# Reading a minibinder's interface with a DUF413 protein

A tyrosine in a loop is the landmark of this site on a DUF413 domain-containing protein from Gammaproteobacteria. Two arginines lie further along the loop, and the target's acidic tail completes the surface facing a 79-residue helical minibinder.

Target: MKTEIRKGVSQFYDDANFPRGFNRSGEFSVAESNILTDYGLTLKKLADGSLMPENPEEKQFADVCAQKLEAETQVERAWQKYISLTTTPKKFQSIYGSHRPNDDFEYSSSDDLDDL

Starting binder: GPLLALLRRIEAKLRDLRRRRIDAFRKYIFYKRAAEITGSEEAALDAQYSYDLGNNLTYRFDRLARFYIIVLRAYIASQ

All structures and outcomes here are computed predictions, untested by experiment. Each step mutates the binder and compares it with the incumbent, the best design so far. Both chains have an R20, so watch which is meant.

## Step 1: D16->L + R63->Y

Should D16->L + R63->Y bind the target worse than the starting design?

Result: Yes, it is predicted to bind worse. In the incumbent, helix 1's D16 rests against target Y107, while helix 2's R63 forms a salt bridge with target D111 and touches L113. The variant cannot be placed reliably, so its contacts are unknown. Removing a positive charge beside the acidic tail may hurt, but either mutation could be responsible.

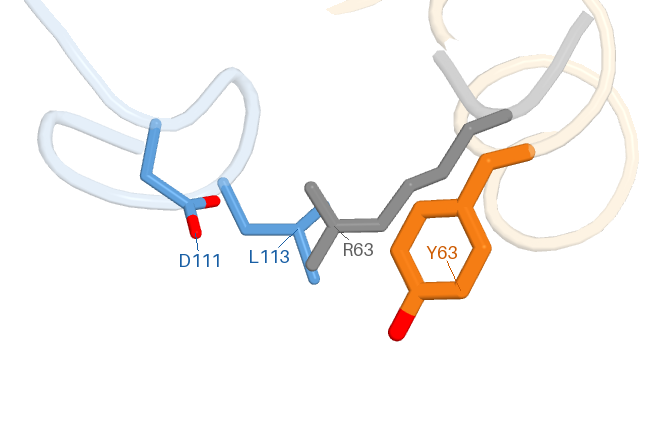
R63->Y with target D111 and L113, showing the old side chain in gray, the new one in orange and target residues in blue. The close-ups each come from a single predicted structure, whose polar contacts are dashed; the discussion ignores those that don't recur across predictions.

## Step 2: D16->L + R63->M

Is predicted binding lower or higher after D16->L + R63->M?

Result: Lower. Neither new side chain keeps a lasting hold on the target, so the contacts with Y107, D111 and L113 disappear. Binder E42 gains a salt bridge to target R20 and binder L45 meets target R24, apparently without compensating. Since both steps include D16->L, we cannot single out position 63.

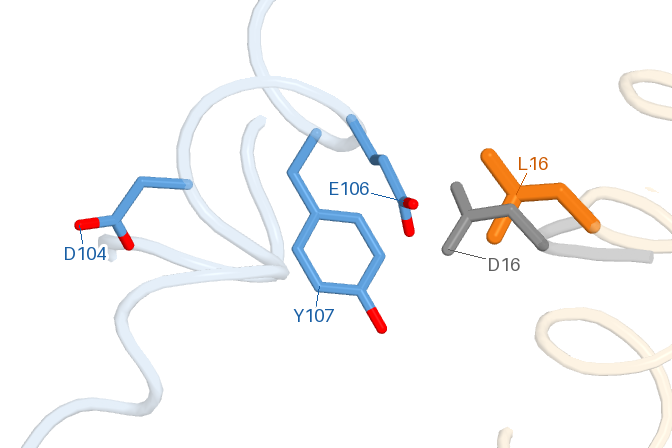
D16->L with target D104, E106 and Y107.

## Step 3: L64->N

How does L64->N affect the modelled thermodynamic favourability of binding?

Result: It goes up, and this variant becomes the incumbent. On helix 2, leucine only grazes target D112, L113 and L116; asparagine grazes L113 and D114. The binder repositions, gaining salt bridges from E42 to target R20 and from R60 to target D111. Meanwhile its I10 and K13 leave target L116, and K13 loses D115. A polar residue may suit the acidic surroundings, though these mixed changes offer no clear explanation.

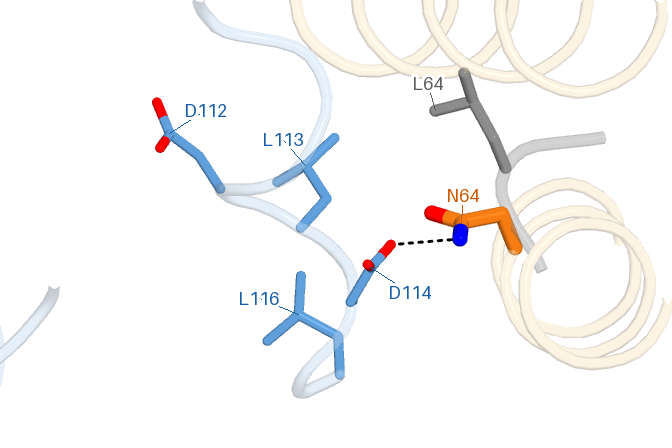
L64->N with target D112, L113, D114 and L116.

## Step 4: Y49->F + Y59->F

What affinity change is expected for Y49->F + Y59->F?

Result: An increase, so both mutations join N64 in the incumbent. Each helix 2 ring loses its hydroxyl but keeps its partners: target Y13, P19, R20 and G21 for position 49, and S10 for position 59. Shedding a hydroxyl can make a ring cheaper to bury, but the contacts neither explain the gain nor show which mutation supplies it.

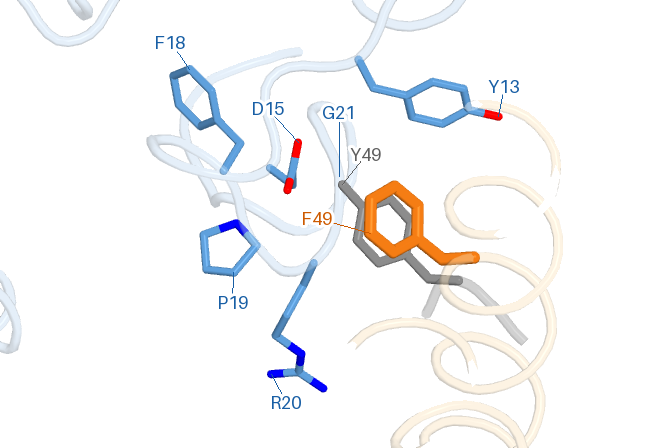
Y49->F with target Y13, D15, F18, P19, R20 and G21.

## Step 5: E11->R

Should the E11->R variant bind worse than the incumbent?

Result: No, predicted binding is about the same, and E11 stays. Neither glutamate nor arginine at this helix 1 position engages the target consistently, which probably explains why reversing the charge matters so little.

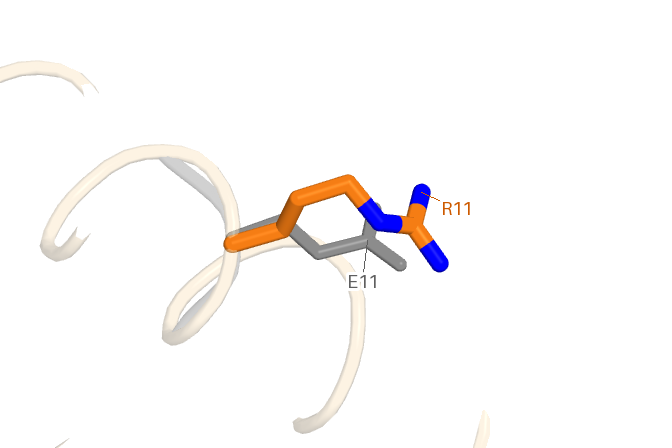
E11->R, with the old binder overlaid on the new pose and no target residue near enough to draw.

## Step 6: D46->N + N64->L

Does D46->N + N64->L lower or raise predicted binding?

Result: It lowers it greatly, and the model finds no dependable placement. Helix 2's D46 bridges target R20 and R24 in the incumbent, and asparagine lacks the charge to do so. However, N64->L also undoes step 3, although N64 has no persistent contact by now. Both mutations may contribute.

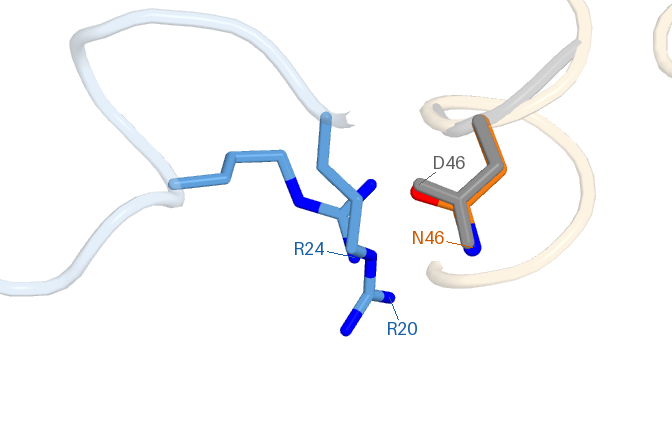
D46->N with target R20 and R24, the variant overlaid on the earlier design's pose.

## Step 7: A12->P

What does A12->P do to the computed favourability of binding?

Result: It is essentially unaffected, so A12 stays. This helix 1 position has no regular target partner before or after. Proline usually disrupts helices, so an unchanged binding prediction should not reassure you about folding.

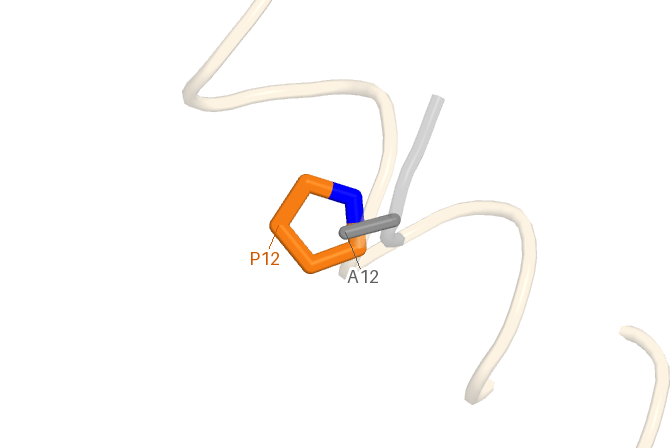
A12->P, with no target residue near enough to draw.

## Step 8: R60->E

What is the expected affinity change for R60->E?

Result: An increase, and E60 enters the incumbent. On helix 2, arginine forms a salt bridge with target D112 and a hydrogen bond to the S110 backbone. Glutamate gives these up and hydrogen-bonds to target S10, while binder N56 gains side-on contact with target Q11. Charge alone would favour arginine near an acidic tail, so the benefit plausibly comes from a closer grip on the loop.

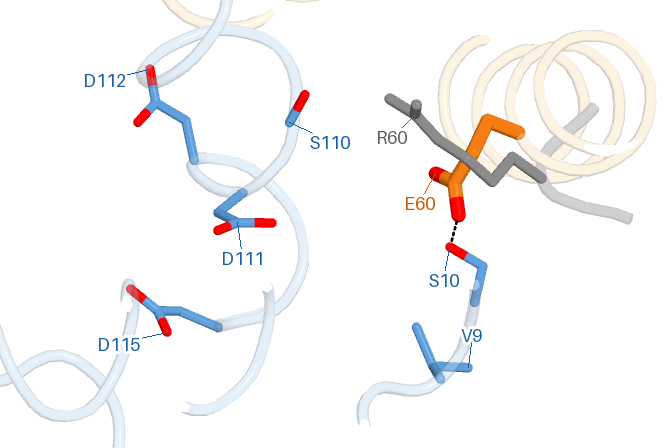
R60->E with target V9, S10, S110, D111, D112 and D115.

## Step 9: R20->L + D46->S

Should the binder carrying R20->L + D46->S bind worse than the incumbent?

Result: Yes, it is predicted to be far worse, with no trustworthy arrangement of the complex. Binder R20, on helix 1, pairs with target D15, and binder D46 pairs with target R20 and R24. Neither replacement can form a salt bridge. The echo of step 6 suggests that D46's charge matters, though neither step isolates it.

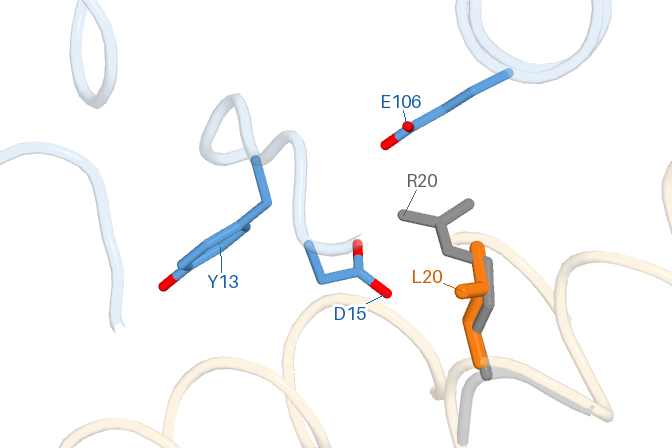
Binder R20->L with target Y13, D15 and E106, the variant overlaid on the earlier design's pose.

## Step 10: L53->R

Is modelled binding lower or higher with L53->R?

Result: Lower. Helix 2's leucine lies against target Y13 and D15. Arginine keeps Y13 and adds a salt bridge to D15, but binder N56 trades its hold on target Q11 for a hydrogen bond to S10, and binder E42 loses target R20. The longer, charged side chain seems to disturb more than it adds.

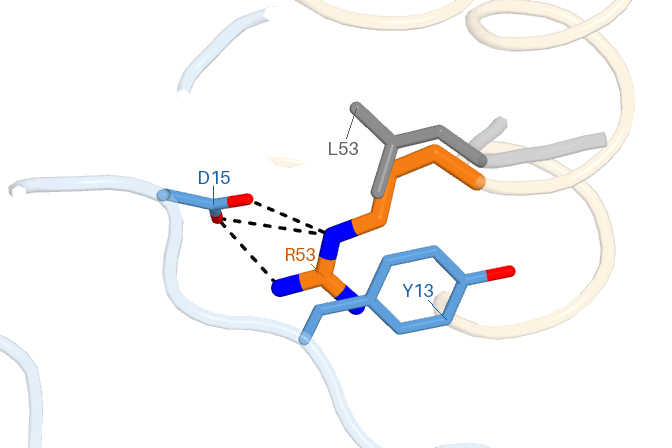
L53->R with target Y13 and D15.

## Step 11: L45->E + R63->E

How does the predicted favourability of binding respond to L45->E + R63->E?

Result: It goes down. On helix 2, L45 leans on target R24, whereas E45 only brushes it despite their opposite charges. R63 now pairs with target D114, and E63 loses that link, perhaps repelled by the acidic tail. The binder moves: N56 gains a hydrogen bond to target S10, E60 loses its own, and the contacts of N56 with target Q11 and I10 with target L113 diminish. The mutations' effects cannot be separated.

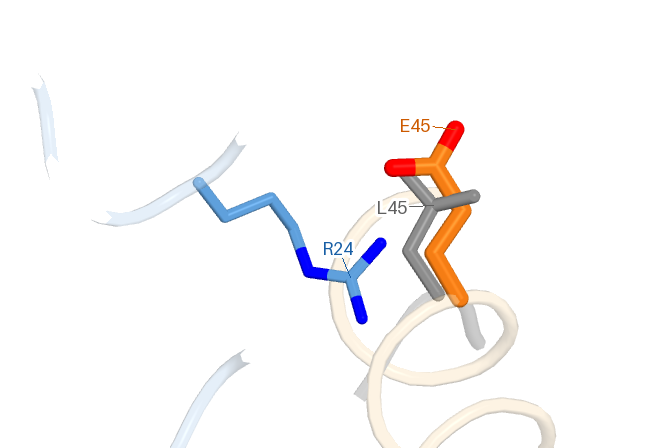
L45->E with target R24.

## Step 12: D52->N

What change in affinity is expected from D52->N?

Result: None to speak of, and D52 stays. Both side chains merely skim target Y13 from helix 2, so the charge appears to do little here.

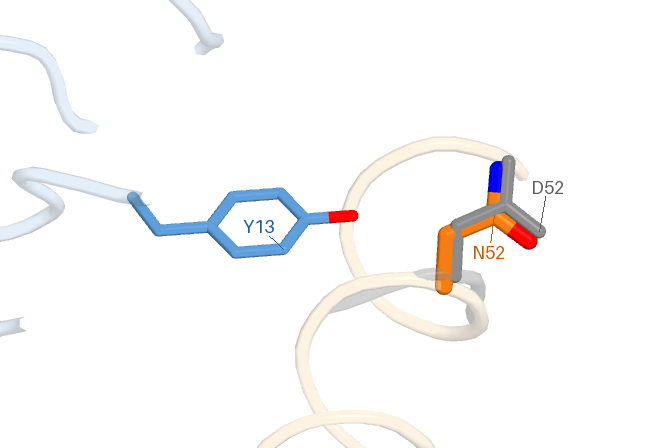
D52->N with target Y13.

## Step 13: N56->Q

Should N56->Q leave the binder worse at binding than the incumbent?

Result: Yes, worse in the prediction. Helix 2's N56 nestles against target Q11 and Y13 and hydrogen-bonds to the Q11 backbone. Glutamine, one methylene longer, keeps both neighbours but bonds to S10 instead. The binder resettles, with R63 gaining a hydrogen bond to the target D114 backbone and I10 leaving target L113. Side-chain length appears to matter.

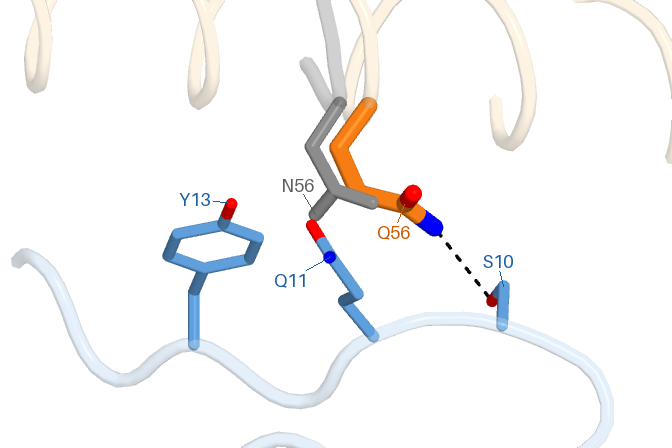
N56->Q with target S10, Q11 and Y13.

## Step 14: F49->Q

Is binding predicted to be lower or higher after F49->Q?

Result: Much lower. Phenylalanine fits against target Y13, R20 and G21, while glutamine hardly reaches them and the binder changes position. A flexible polar chain probably cannot replace the broad, flat surface that either phenylalanine or tyrosine offers this loop.

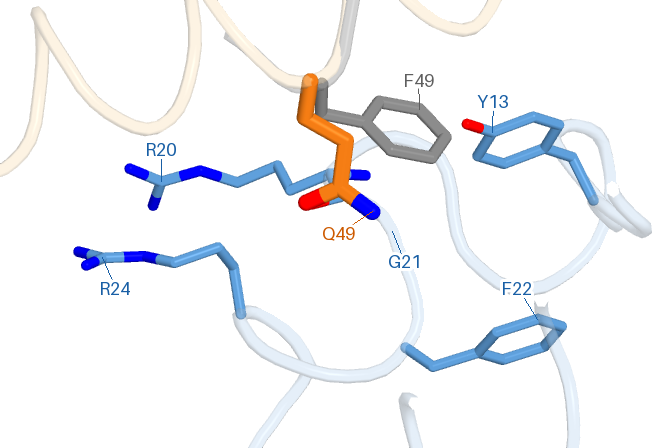
F49->Q with target Y13, R20, G21, F22 and R24, the old binder overlaid on the new pose.

## Step 15: L6->F + N56->E

How is the computed favourability of binding affected by L6->F + N56->E?

Result: It falls sharply. On helix 1, F6 makes fuller contact with target L113 than leucine does. E56 keeps target Y13 but leaves Q11 for a hydrogen bond to S10, and the binder is displaced. Glutamate cannot donate a hydrogen bond as asparagine does, which fits step 13's lesson about Q11, although F6 may also contribute.

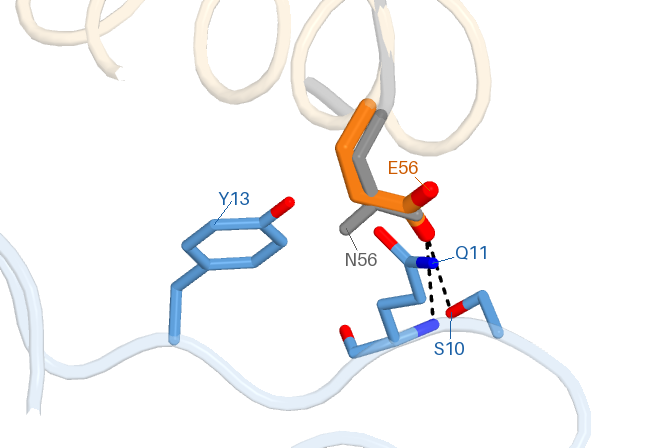
N56->E with target S10, Q11 and Y13.

## Step 16: L53->Y + F67->L

What affinity change should we expect from L53->Y + F67->L?

Result: A large predicted decrease. Y53 retains leucine's partners, target Y13 and D15. Further along helix 2, F67 covers target L113 and L116, but L67 only skims L113. Binder R20 loses its salt bridge to target D15 and meets Y107, while binder R63 meets target V9. Crowding at 53, lost hydrophobic surface at 67, or both could be responsible.

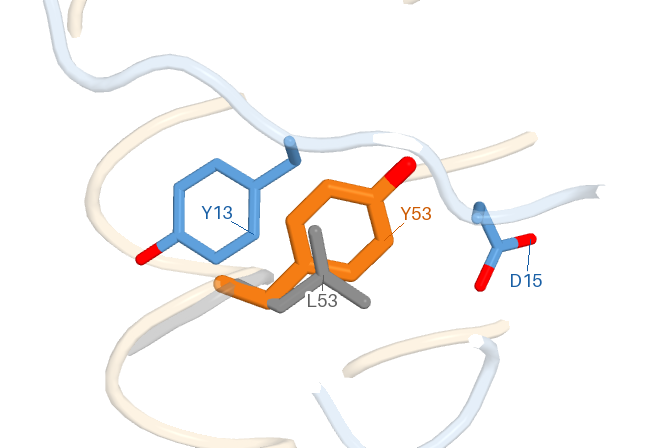
L53->Y with target Y13 and D15.

## Step 17: N56->I

Should the N56->I variant bind worse than the incumbent?

Result: Yes, it is predicted to bind far worse. Isoleucine still sits against target Q11 and Y13, but its side chain cannot hydrogen-bond. Every replacement tried at 56 loses the bond to the Q11 backbone, making that loss the likeliest shared cause.

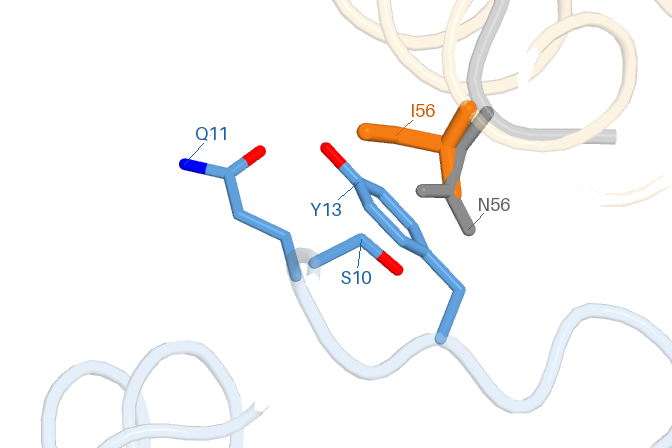
N56->I with target S10, Q11 and Y13.

## What this target wants

The best design is the incumbent from step 8, carrying Y49->F + Y59->F + R60->E + L64->N. It is predicted to bind far better than the start, with a confidently modelled interface.

Final binder: GPLLALLRRIEAKLRDLRRRRIDAFRKYIFYKRAAEITGSEEAALDAQFSYDLGNNLTFEFDRNARFYIIVLRAYIASQ

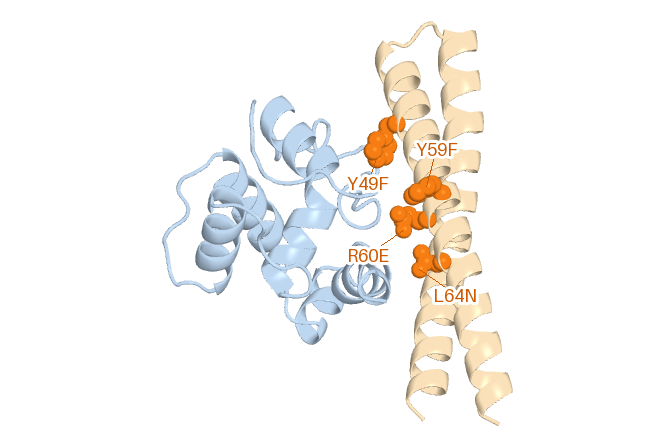
The final complex, with the target pale blue, the binder pale orange and side chains that differ from the start as orange spheres.

The predictions favour a helix 2 fitted closely to the target's loop. That means an aromatic ring at binder position 49 against Y13, R20 and G21, a compact leucine at 53, and asparagine at 56 to reach the Q11 backbone. Binder F59 and E60 both engage target S10.

Complementary charges surround this core. Binder E42 and D46 pair with target R20 and R24, binder R20 with target D15, and binder R63 with target D114. At the tail, binder I10, K13 and F67 enclose target L113, F67 also covers L116, and asparagine is preferred over leucine at 64. Support for these charges and for F67 comes only from combined mutations or modelled contacts.

Binder positions 11, 12 and 52 tolerate the changes tried. The predictions argue against removing the ring at 49, lengthening 56 or making it nonpolar, and enlarging 53. They also discourage neutralising D46 or adding a salt bridge at the expense of the fit around target Q11 and Y13.